# Reshaping a minibinder against a ricin-type lectin domain

The binder covered a patch of strands and loops on a ricin-type beta-trefoil lectin domain protein from Catenulispora. That surface included aromatic side chains, exposed backbone and the target's C-terminal tail, and two helices of the 68-residue binder lay across it. All structures and outcomes here are computed predictions, with no experiment behind them.

Target sequence: MISTRIRFASHTPSRRARFAAAAALSVGALVASTGAGYAATDVAPITGLVYGIHGLCLDDTASGTANGTPVQIYDCNNGGNQQWTLTNPQFGANTTVTVFGKCLDAQAGATADGTPVVLSTCTGAADQQWTLEYAGTWVNVKSGTCLDDTAFGGSGTALQIWGCNNGQNQLWHAAGLPTG

Starting binder: QFSFDIKKITTPEQYFEVQQKGGESLKAKGKSEEELHKAFKALSEAFEAQMKGNFDPKAAREAQELMQ

Computed backbone of the complex, before any changes:
């Protein structure tokens, strides 16, 4: 489940945990043999770098805090604008992703390919929820599309959502994942 | 049989390939979710050290053993 300031029907819950159903392959066919496991486990948030293609990192442009501040891929450094907090750091579960108290968001809740990814005030809305997959894809819950480094861009390239296509520009590793 | 050399994982792209294919191989061998978690954690720790220009021989050895 999701923790911290998330809008779920005024607060919810869960359902949830994690999984003995690891027999399911990454293609998502759930093999609910003996009891698909209900292993919804609350875990503590983690904070750290998020690595992407070219050895670059998820970056809040110029340490901006205004709504609409672009999120980009950039040279990894120790700046606070690259210290992302995952509020629910579990593969297969939804999480918010925050820096300076603002949420990684598909701008204005839009779902079209090419929608910019920006910082926004955290509202709990589905466009600010991301499902992190073992394969490294970060899927926006509202659009069903993936966090994407536009055109395989280098340092300073603004990020977008785009139809998930297994491209390496859609693979992201949050430092410290998996937890435990 | 999936195999890899942890010392050759010098880019995120190589790391993602090992995580995906190694994870699939471990699932095909019937490894438990706990075993997969342990293997992925060792791999991520080894990779994260290498991204900082370091080498963690304990994490690297564990990743090599558990992911194969």
């Amino acid at each position: 489940m999701i923790s911290t300031r998330i809008r779920f029907a005024s607060h919810t819950p869960s359902r949830r945990a994690r999984f003995a159903a690891a027999a399911a392959l990454s293609v998502g066919a759930l093999v609910a043999s003996t009891g698909a496991g209900y292993a919804a486990t609350d875990v503590a948030p983690i904070t750290g770098l998020v690595y992407g293609i070219h050895g670059l990192c998820l970056d809040d442009t110029a340490s901006g805090t205004a709504n609409g501040t672009p999120v980009q891929i950039y040279d990894c450094n120790n700046g606070g604008n690259q210290q992302w907090t995952l509020t629910n750091p579990q593969f297969g579960a939804n999480t918010t992703v925050t820096v300076f108290g603002k949420c990684l968001d598909a701008q204005a809740g839009a779902t079209a390919d090419g929608t910019p990814v920006v910082l926004s005030t955290c509202t709990g809305a589905a466009d600010q929820q991301w499902t992190l997959e073992y394969a490294g894809t970060w899927v926006n819950v509202k659009s069903g599309t993936c966090l994407d480094d536009t055109a395989f861009g280098g340092s300073g390239t603004a990020l977008q959502i785009w139809g998930c296509n297994n491209g390496q520009n859609q693979l992201w590793h949050a430092a410290g994942l998996p937890t435990g | 049989q999936f195999s890899f050399d942890i010392k050759k994982i010098t880019t995120p792209e190589q790391y993602f390939e090992v995580q995906q294919k190694g994870g699939e191989s471990l699932k095909a061998k019937g490894k438990s979710e706990e075993e997969l978690h342990k293997a992925f954690k060792a791999l991520s720790e080894a990779f994260e050290a290498q991204m900082k220009g370091n080498f963690d021989p304990k994490a690297a050895r564990e990743a090599q053993e558990l992911m194969q």

Each mutant was compared with the parent sequence, meaning the best design up to that point. Replacements always refer to the binder.

## Glu13Ser + Phe40Gln + Glu48Gln

Glu13, on the first helix, touched target Ile53 and Gln168 and hydrogen-bonded to the His54 backbone. On the second, Phe40 lay against target Tyr134 and Pro178, while Glu48 bonded to His173 and the Gly176 backbone.

The mutant ranked far worse, with no reliable binding position. Losing an aromatic ring and two carboxylates may have loosened both helices.

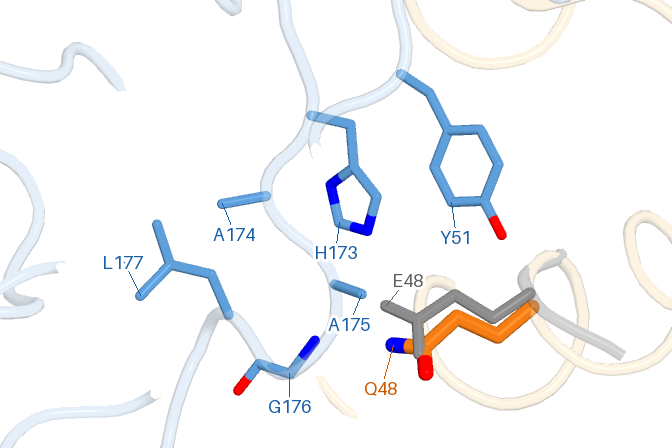
Glu48Gln near target His173 and Gly176, with the old side chain gray, the new one orange and target residues blue. These views use one predicted model apiece and draw its polar contacts as dashes; the text counts only contacts that most of the models share.

## Phe16Val + Glu33Leu + Ser44Leu

First-helix Phe16 rested on target Leu171, Trp172 and His173. On the second helix, Glu33 grazed target Tyr134 and Ser44 hydrogen-bonded to the Leu177 backbone.

This combination ranked much worse and could not be placed confidently. Valine probably covered less surface than the ring, and leucine at 44 lacked serine's hydroxyl.

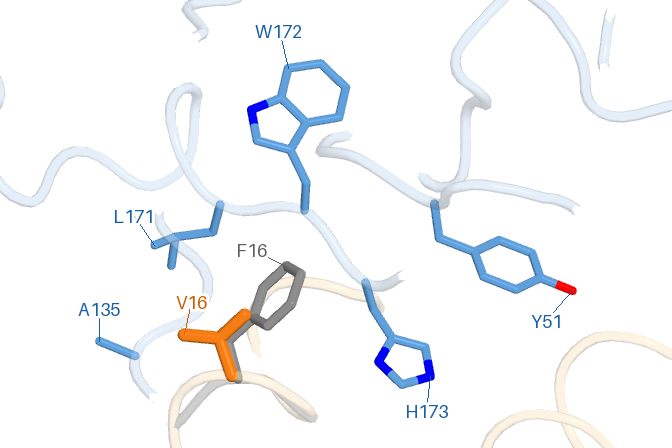
Phe16Val beside target Leu171, Trp172 and His173.

## Phe16Tyr + Glu33Phe + Glu48Val

Phe16 and Glu48 both met target His173, whereas Glu33 only brushed Tyr134.

The ranking was far worse, and the binding geometry uncertain. Tyrosine's hydroxyl may have crowded the site, and valine could not supply glutamate's hydrogen bonds.

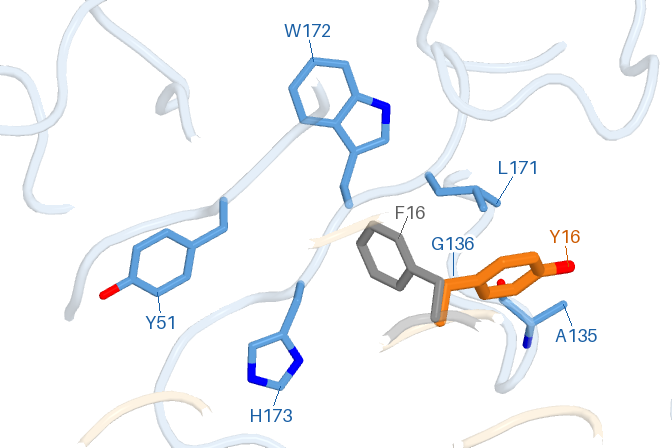
Phe16Tyr among target Leu171, Trp172 and His173.

## Pro12His + Glu24Asp + Lys41Glu

First-helix Pro12 nestled against target Gly52 and Gly55, and Glu24 had no lasting contact. Second-helix Lys41 lay along target Pro178 and Gly180.

The result ranked far below the parent, with no dependable arrangement. Histidine may have been too bulky against the glycines, or the charge reversal unfavorable near the target's C-terminus.

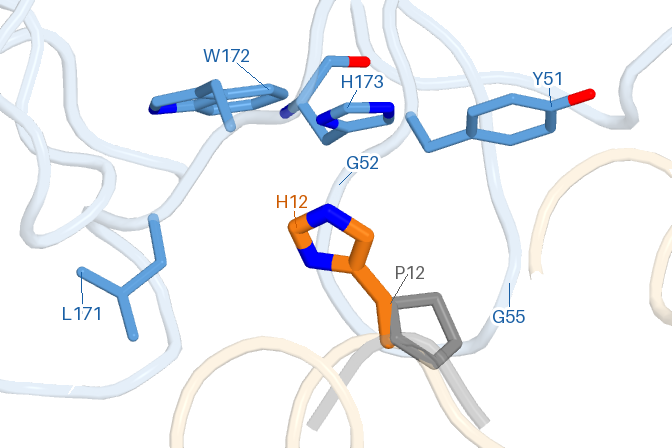
Pro12His near target Gly52 and Gly55.

## Glu33Lys + Phe40Ala + Phe47Tyr

Along the second helix, Glu33 skimmed target Tyr134, Phe40 covered Tyr134 and Pro178, and Phe47 leaned on His173.

This mutant ranked worse. The binder shifted, and none of the new residues held a steady contact. Pro12 also lost target Gly55, and Glu13 lost Ile53 and His54. Removing the ring at 40 may have unseated the helix pair.

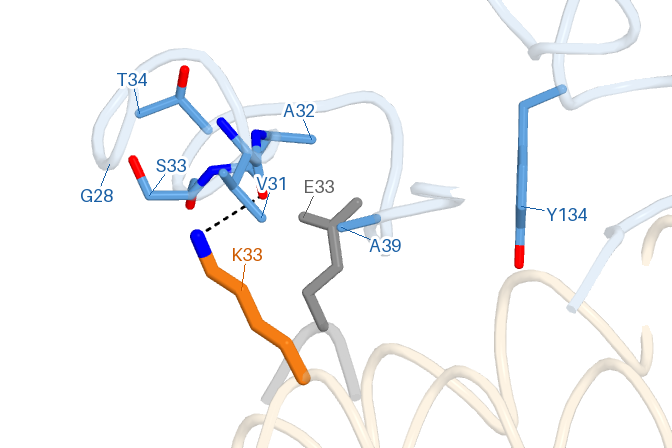
Glu33Lys with target Tyr134 and nearby residues.

## Gly23Ala + Glu33Gln + Leu36Arg

Neither first-helix Gly23 nor second-helix Leu36 touched the target consistently, and Glu33 only just reached its Tyr134.

The mutant ranked far better and became the parent sequence. Ala23 fitted against target Tyr134 and Ala135, Arg36 lay on Tyr134, and the Gln33 backbone hydrogen-bonded to that tyrosine. Elsewhere, Phe16 gained target Gly52, Gln19 gained Ala135, and Gln20 bonded to the Asn166 backbone.

Alanine favors helices more than glycine does, and arginine's flat tip suits aromatic rings. Enclosing the target's tyrosine probably helped, though no single replacement could be credited.

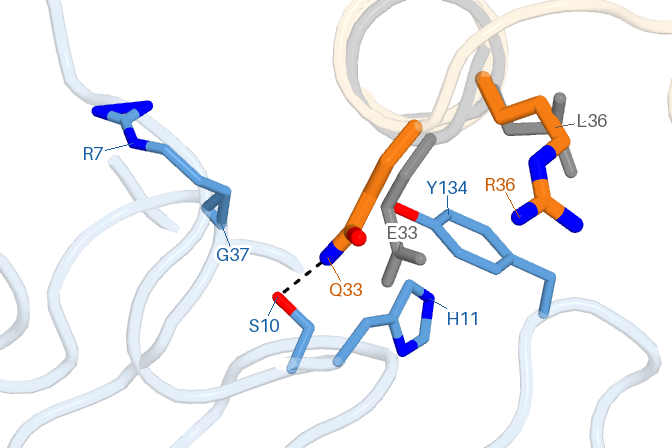
Glu33Gln + Leu36Arg around target Tyr134.

## Gln19Met + Ala23Ile + His37Gln

First-helix Gln19 hydrogen-bonded to the target's Tyr134 backbone, with Ala23 against Tyr134 and Ala135. Second-helix His37 touched target Pro178.

The mutant ranked far worse and found no convincing position. Methionine gave up the bonding amide, and branched isoleucine may not have fitted alanine's space.

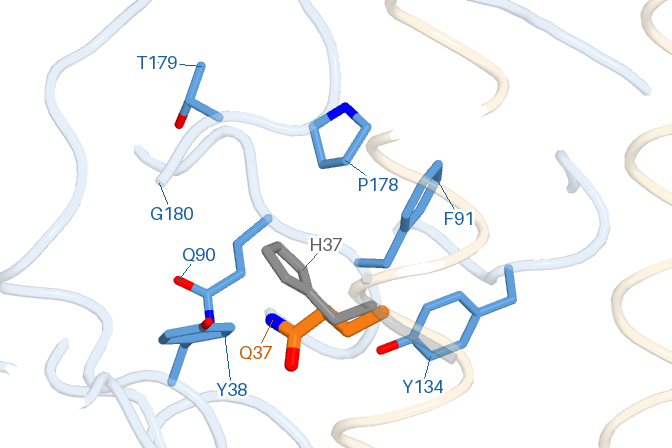
His37Gln near target Pro178 and Thr179.

## Glu13Gln + Lys41Arg + Glu48Asp

Glu13 contacted target Ile53 and His54, Lys41 met Pro178, and Glu48 bonded to His173 and Gly176.

Though chemically conservative, these replacements ranked much worse, leaving the binder's placement unclear. The contacts offered no clear explanation.

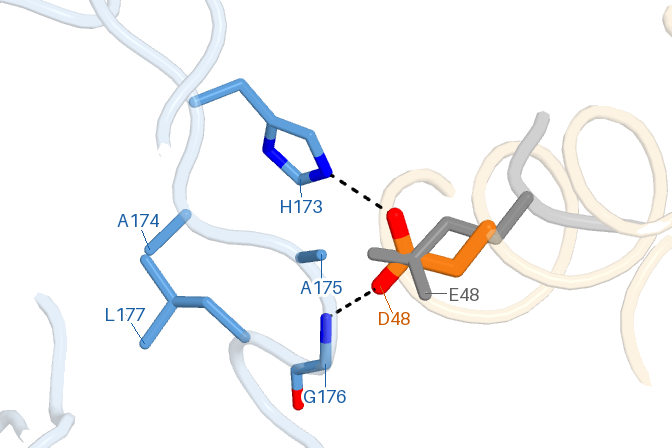
Glu48Asp beside target His173, Ala175 and Gly176.

## Glu13Ile + Gln33His + Phe40Met

Glu13 bonded to the target's His54 backbone, Gln33 used its own backbone to bond to Tyr134, and Phe40 now sat against Phe91 and Tyr134.

A far worse ranking followed, without a trustworthy complex. Flexible methionine may have been a poor substitute for a flat ring among aromatic neighbors.

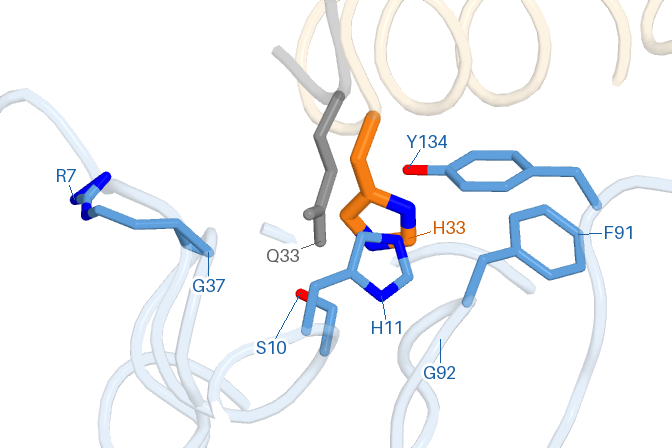
Gln33His near target Phe91 and Tyr134.

## Glu17Asp + Ala23Ser + His37Tyr

First-helix Glu17 grazed target Gln168, Ala23 touched Tyr134 and Ala135, and His37 rested on Pro178.

This mutant also ranked far worse, with no well-defined position. Aspartate and serine may have weakened the first helix, or tyrosine crowded the target's tail.

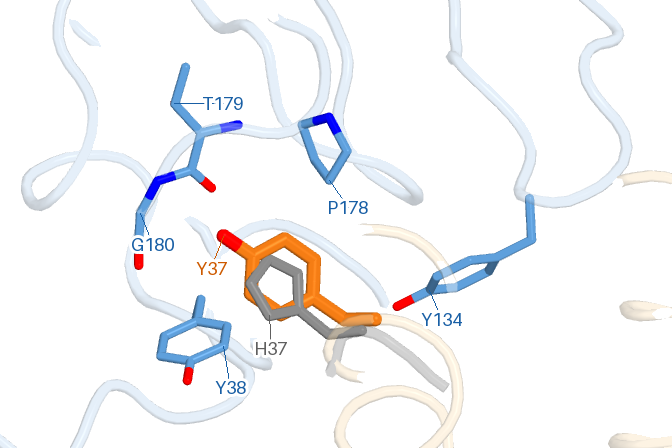
His37Tyr alongside target Pro178, Thr179 and Gly180.

## Glu34Ser + Phe40Ile + Glu48Asp

Second-helix Glu34 had no regular partner. Phe40 met target Phe91 and Tyr134, and Glu48 bonded to His173 and Gly176.

The mutant ranked worse than its parent. The binder moved, leaving the new residues without steady contacts, and Glu13, Gln19 and Gln20 lost their respective links to target His54, Ala135 and Asn166. As with alanine earlier, losing the ring at 40 was a plausible cause.

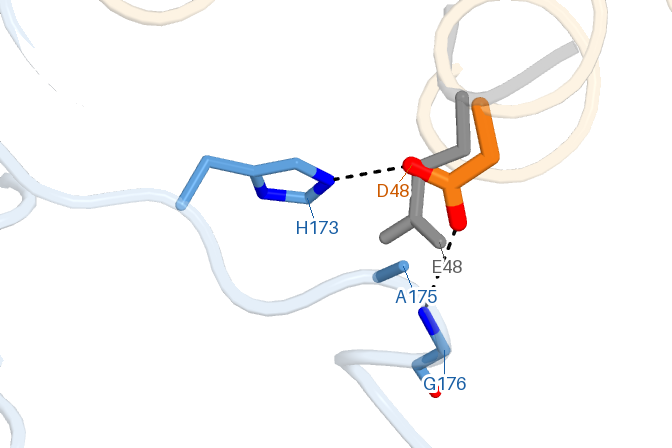
Glu48Asp with target His173, Ala175 and Gly176.

## Glu13Val + Gln20Phe + Ser44Arg

Glu13, Gln20 and Ser44 hydrogen-bonded to the target backbone at His54, Asn166 and Leu177, respectively. Gln20 also touched target Leu171.

The outcome ranked far worse, and no reliable complex emerged. Phenylalanine could not replace the amide's bond, and arginine may have been too large beside the target's tail.

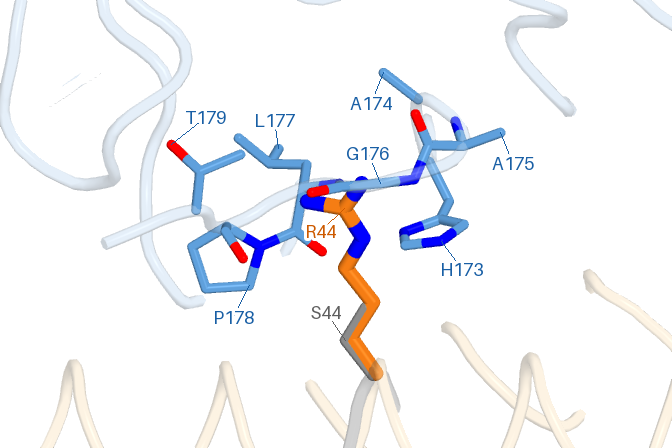
Ser44Arg near target Leu177 and Pro178.

## Glu13Tyr + Ser44Gly + Glu48Asp

Glu13 touched target Ile53 and bonded to His54, Ser44 bonded to Leu177, and Glu48 linked His173, Ala175 and Gly176.

This mutant ranked better and took over as the parent sequence. Tyr13 lay against target Gln168 and hydrogen-bonded to it through its own backbone. Gly44 only brushed target His173 and Leu177, while Asp48 kept glutamate's contacts.

Glycine may have let the helix sit close enough for the shorter aspartate. Asp48 had also appeared in two poorer mutants, so its value probably depended on the accompanying replacements.

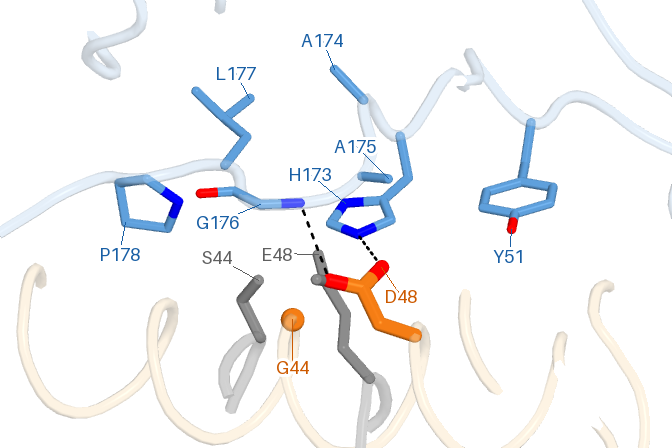
Ser44Gly + Glu48Asp facing target His173, Gly176 and Leu177.

## Gln20Leu + Arg36Phe + Lys41Tyr

Gln20 bonded to the target's Asn166 backbone, Arg36 lay on Tyr134, and Lys41 touched Pro178.

The mutant ranked much worse and lacked a credible position. Leucine removed a hydrogen-bonding group, and rigid rings may have fitted less easily than the flexible, charged chains.

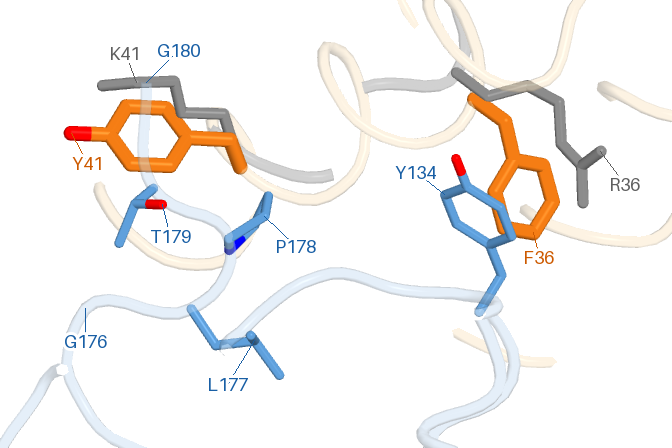
Arg36Phe + Lys41Tyr near target Tyr134 and Pro178.

## Phe16Leu + Phe47Pro + Asp48Glu

Phe16 spanned target Gly52, Leu171, Trp172 and His173. Phe47 also touched His173, and Asp48 bonded to it.

The ranking was far worse, and the binder sat in a different orientation. Leu16 kept the old partners and added target Ile53, but Pro47 and Glu48 merely skimmed Gln168. Proline, which lacks a backbone NH, probably disturbed the second helix.

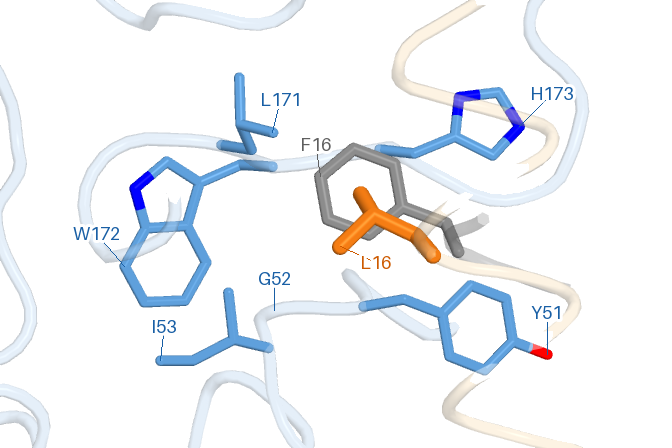
Phe16Leu among target Gly52, Ile53, Leu171, Trp172 and His173.

## Tyr13Asn + Gln19Lys + Ala23Arg

Tyr13 rested on target Gln168, while Gln19 and Ala23 engaged Tyr134 and Ala135.

The mutant ranked far below the parent and could not be positioned reliably. Long, positively charged side chains may have overfilled the space beside target Ala135.

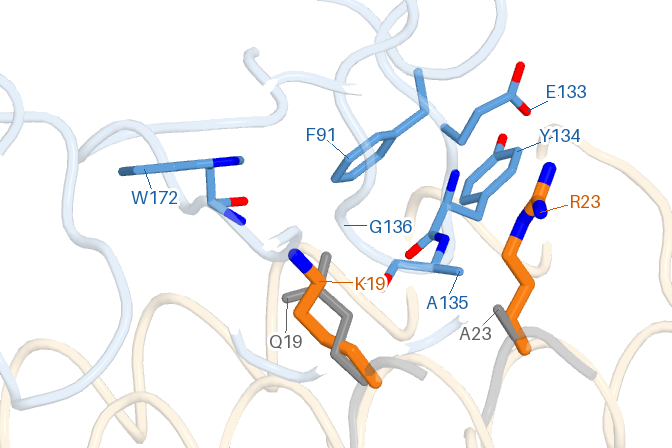
Gln19Lys + Ala23Arg near target Tyr134 and Ala135.

## Tyr13Asn + Gln20Thr + Phe40Ser

Tyr13 met target Gln168, Gln20 reached Asn166 and Leu171, and Phe40 touched Phe91 and Tyr134.

These replacements ranked far worse, with the complex unresolved. Each shortened a contacting side chain, which probably left gaps along both helices.

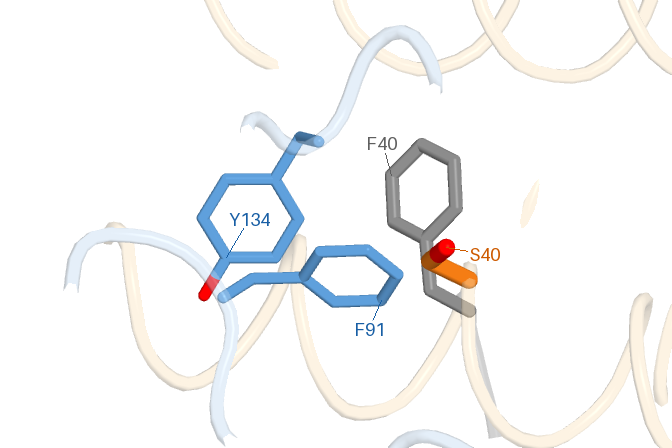
Phe40Ser beside target Phe91 and Tyr134.

## The resulting design

The best design carried Gly23Ala + Glu33Gln + Leu36Arg together with Glu13Tyr + Ser44Gly + Glu48Asp. It ranked far better than the start, and its interface was predicted with confidence.

Final binder: QFSFDIKKITTPYQYFEVQQKGAESLKAKGKSQEERHKAFKALGEAFDAQMKGNFDPKAAREAQELMQ

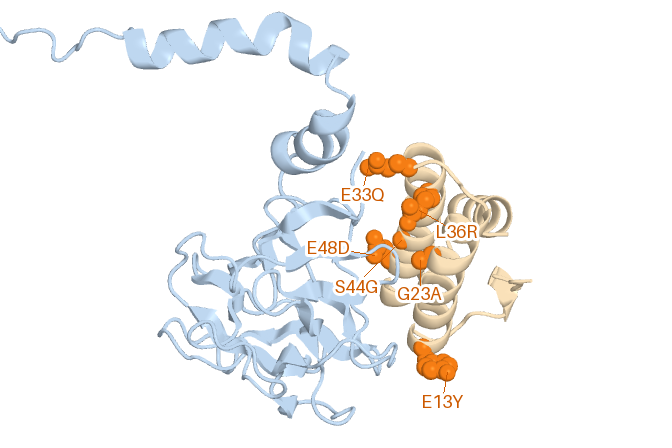
The final complex, with the target pale blue, the binder pale orange and side chains that differ from the start as orange spheres.

## What the predictions favored on this target

Replacements always came in groups, so these preferences are inferences. Around target Tyr134, the predictions favored a small alanine at binder position 23, arginine at 36 and phenylalanine at 40, which also reached target Phe91. Glutamines at 19 and 20 supplied hydrogen bonds to the target backbone.

Around target His173, they favored phenylalanines at 16 and 47 and a carboxylate at 48, with aspartate working alongside Gly44 and Tyr13. The binder's Pro12, Tyr13, His37, Lys41 and Met51 completed the interface against the target's Gly55, Gln168, Pro178 and Tyr51.

The predictions argued against bulk at 23 or 44, nonpolar substitutes for Gln19 and Gln20, and proline within the second helix. Every mutant that replaced Phe16 or Phe40 ranked worse, making those rings the clearest ones to keep.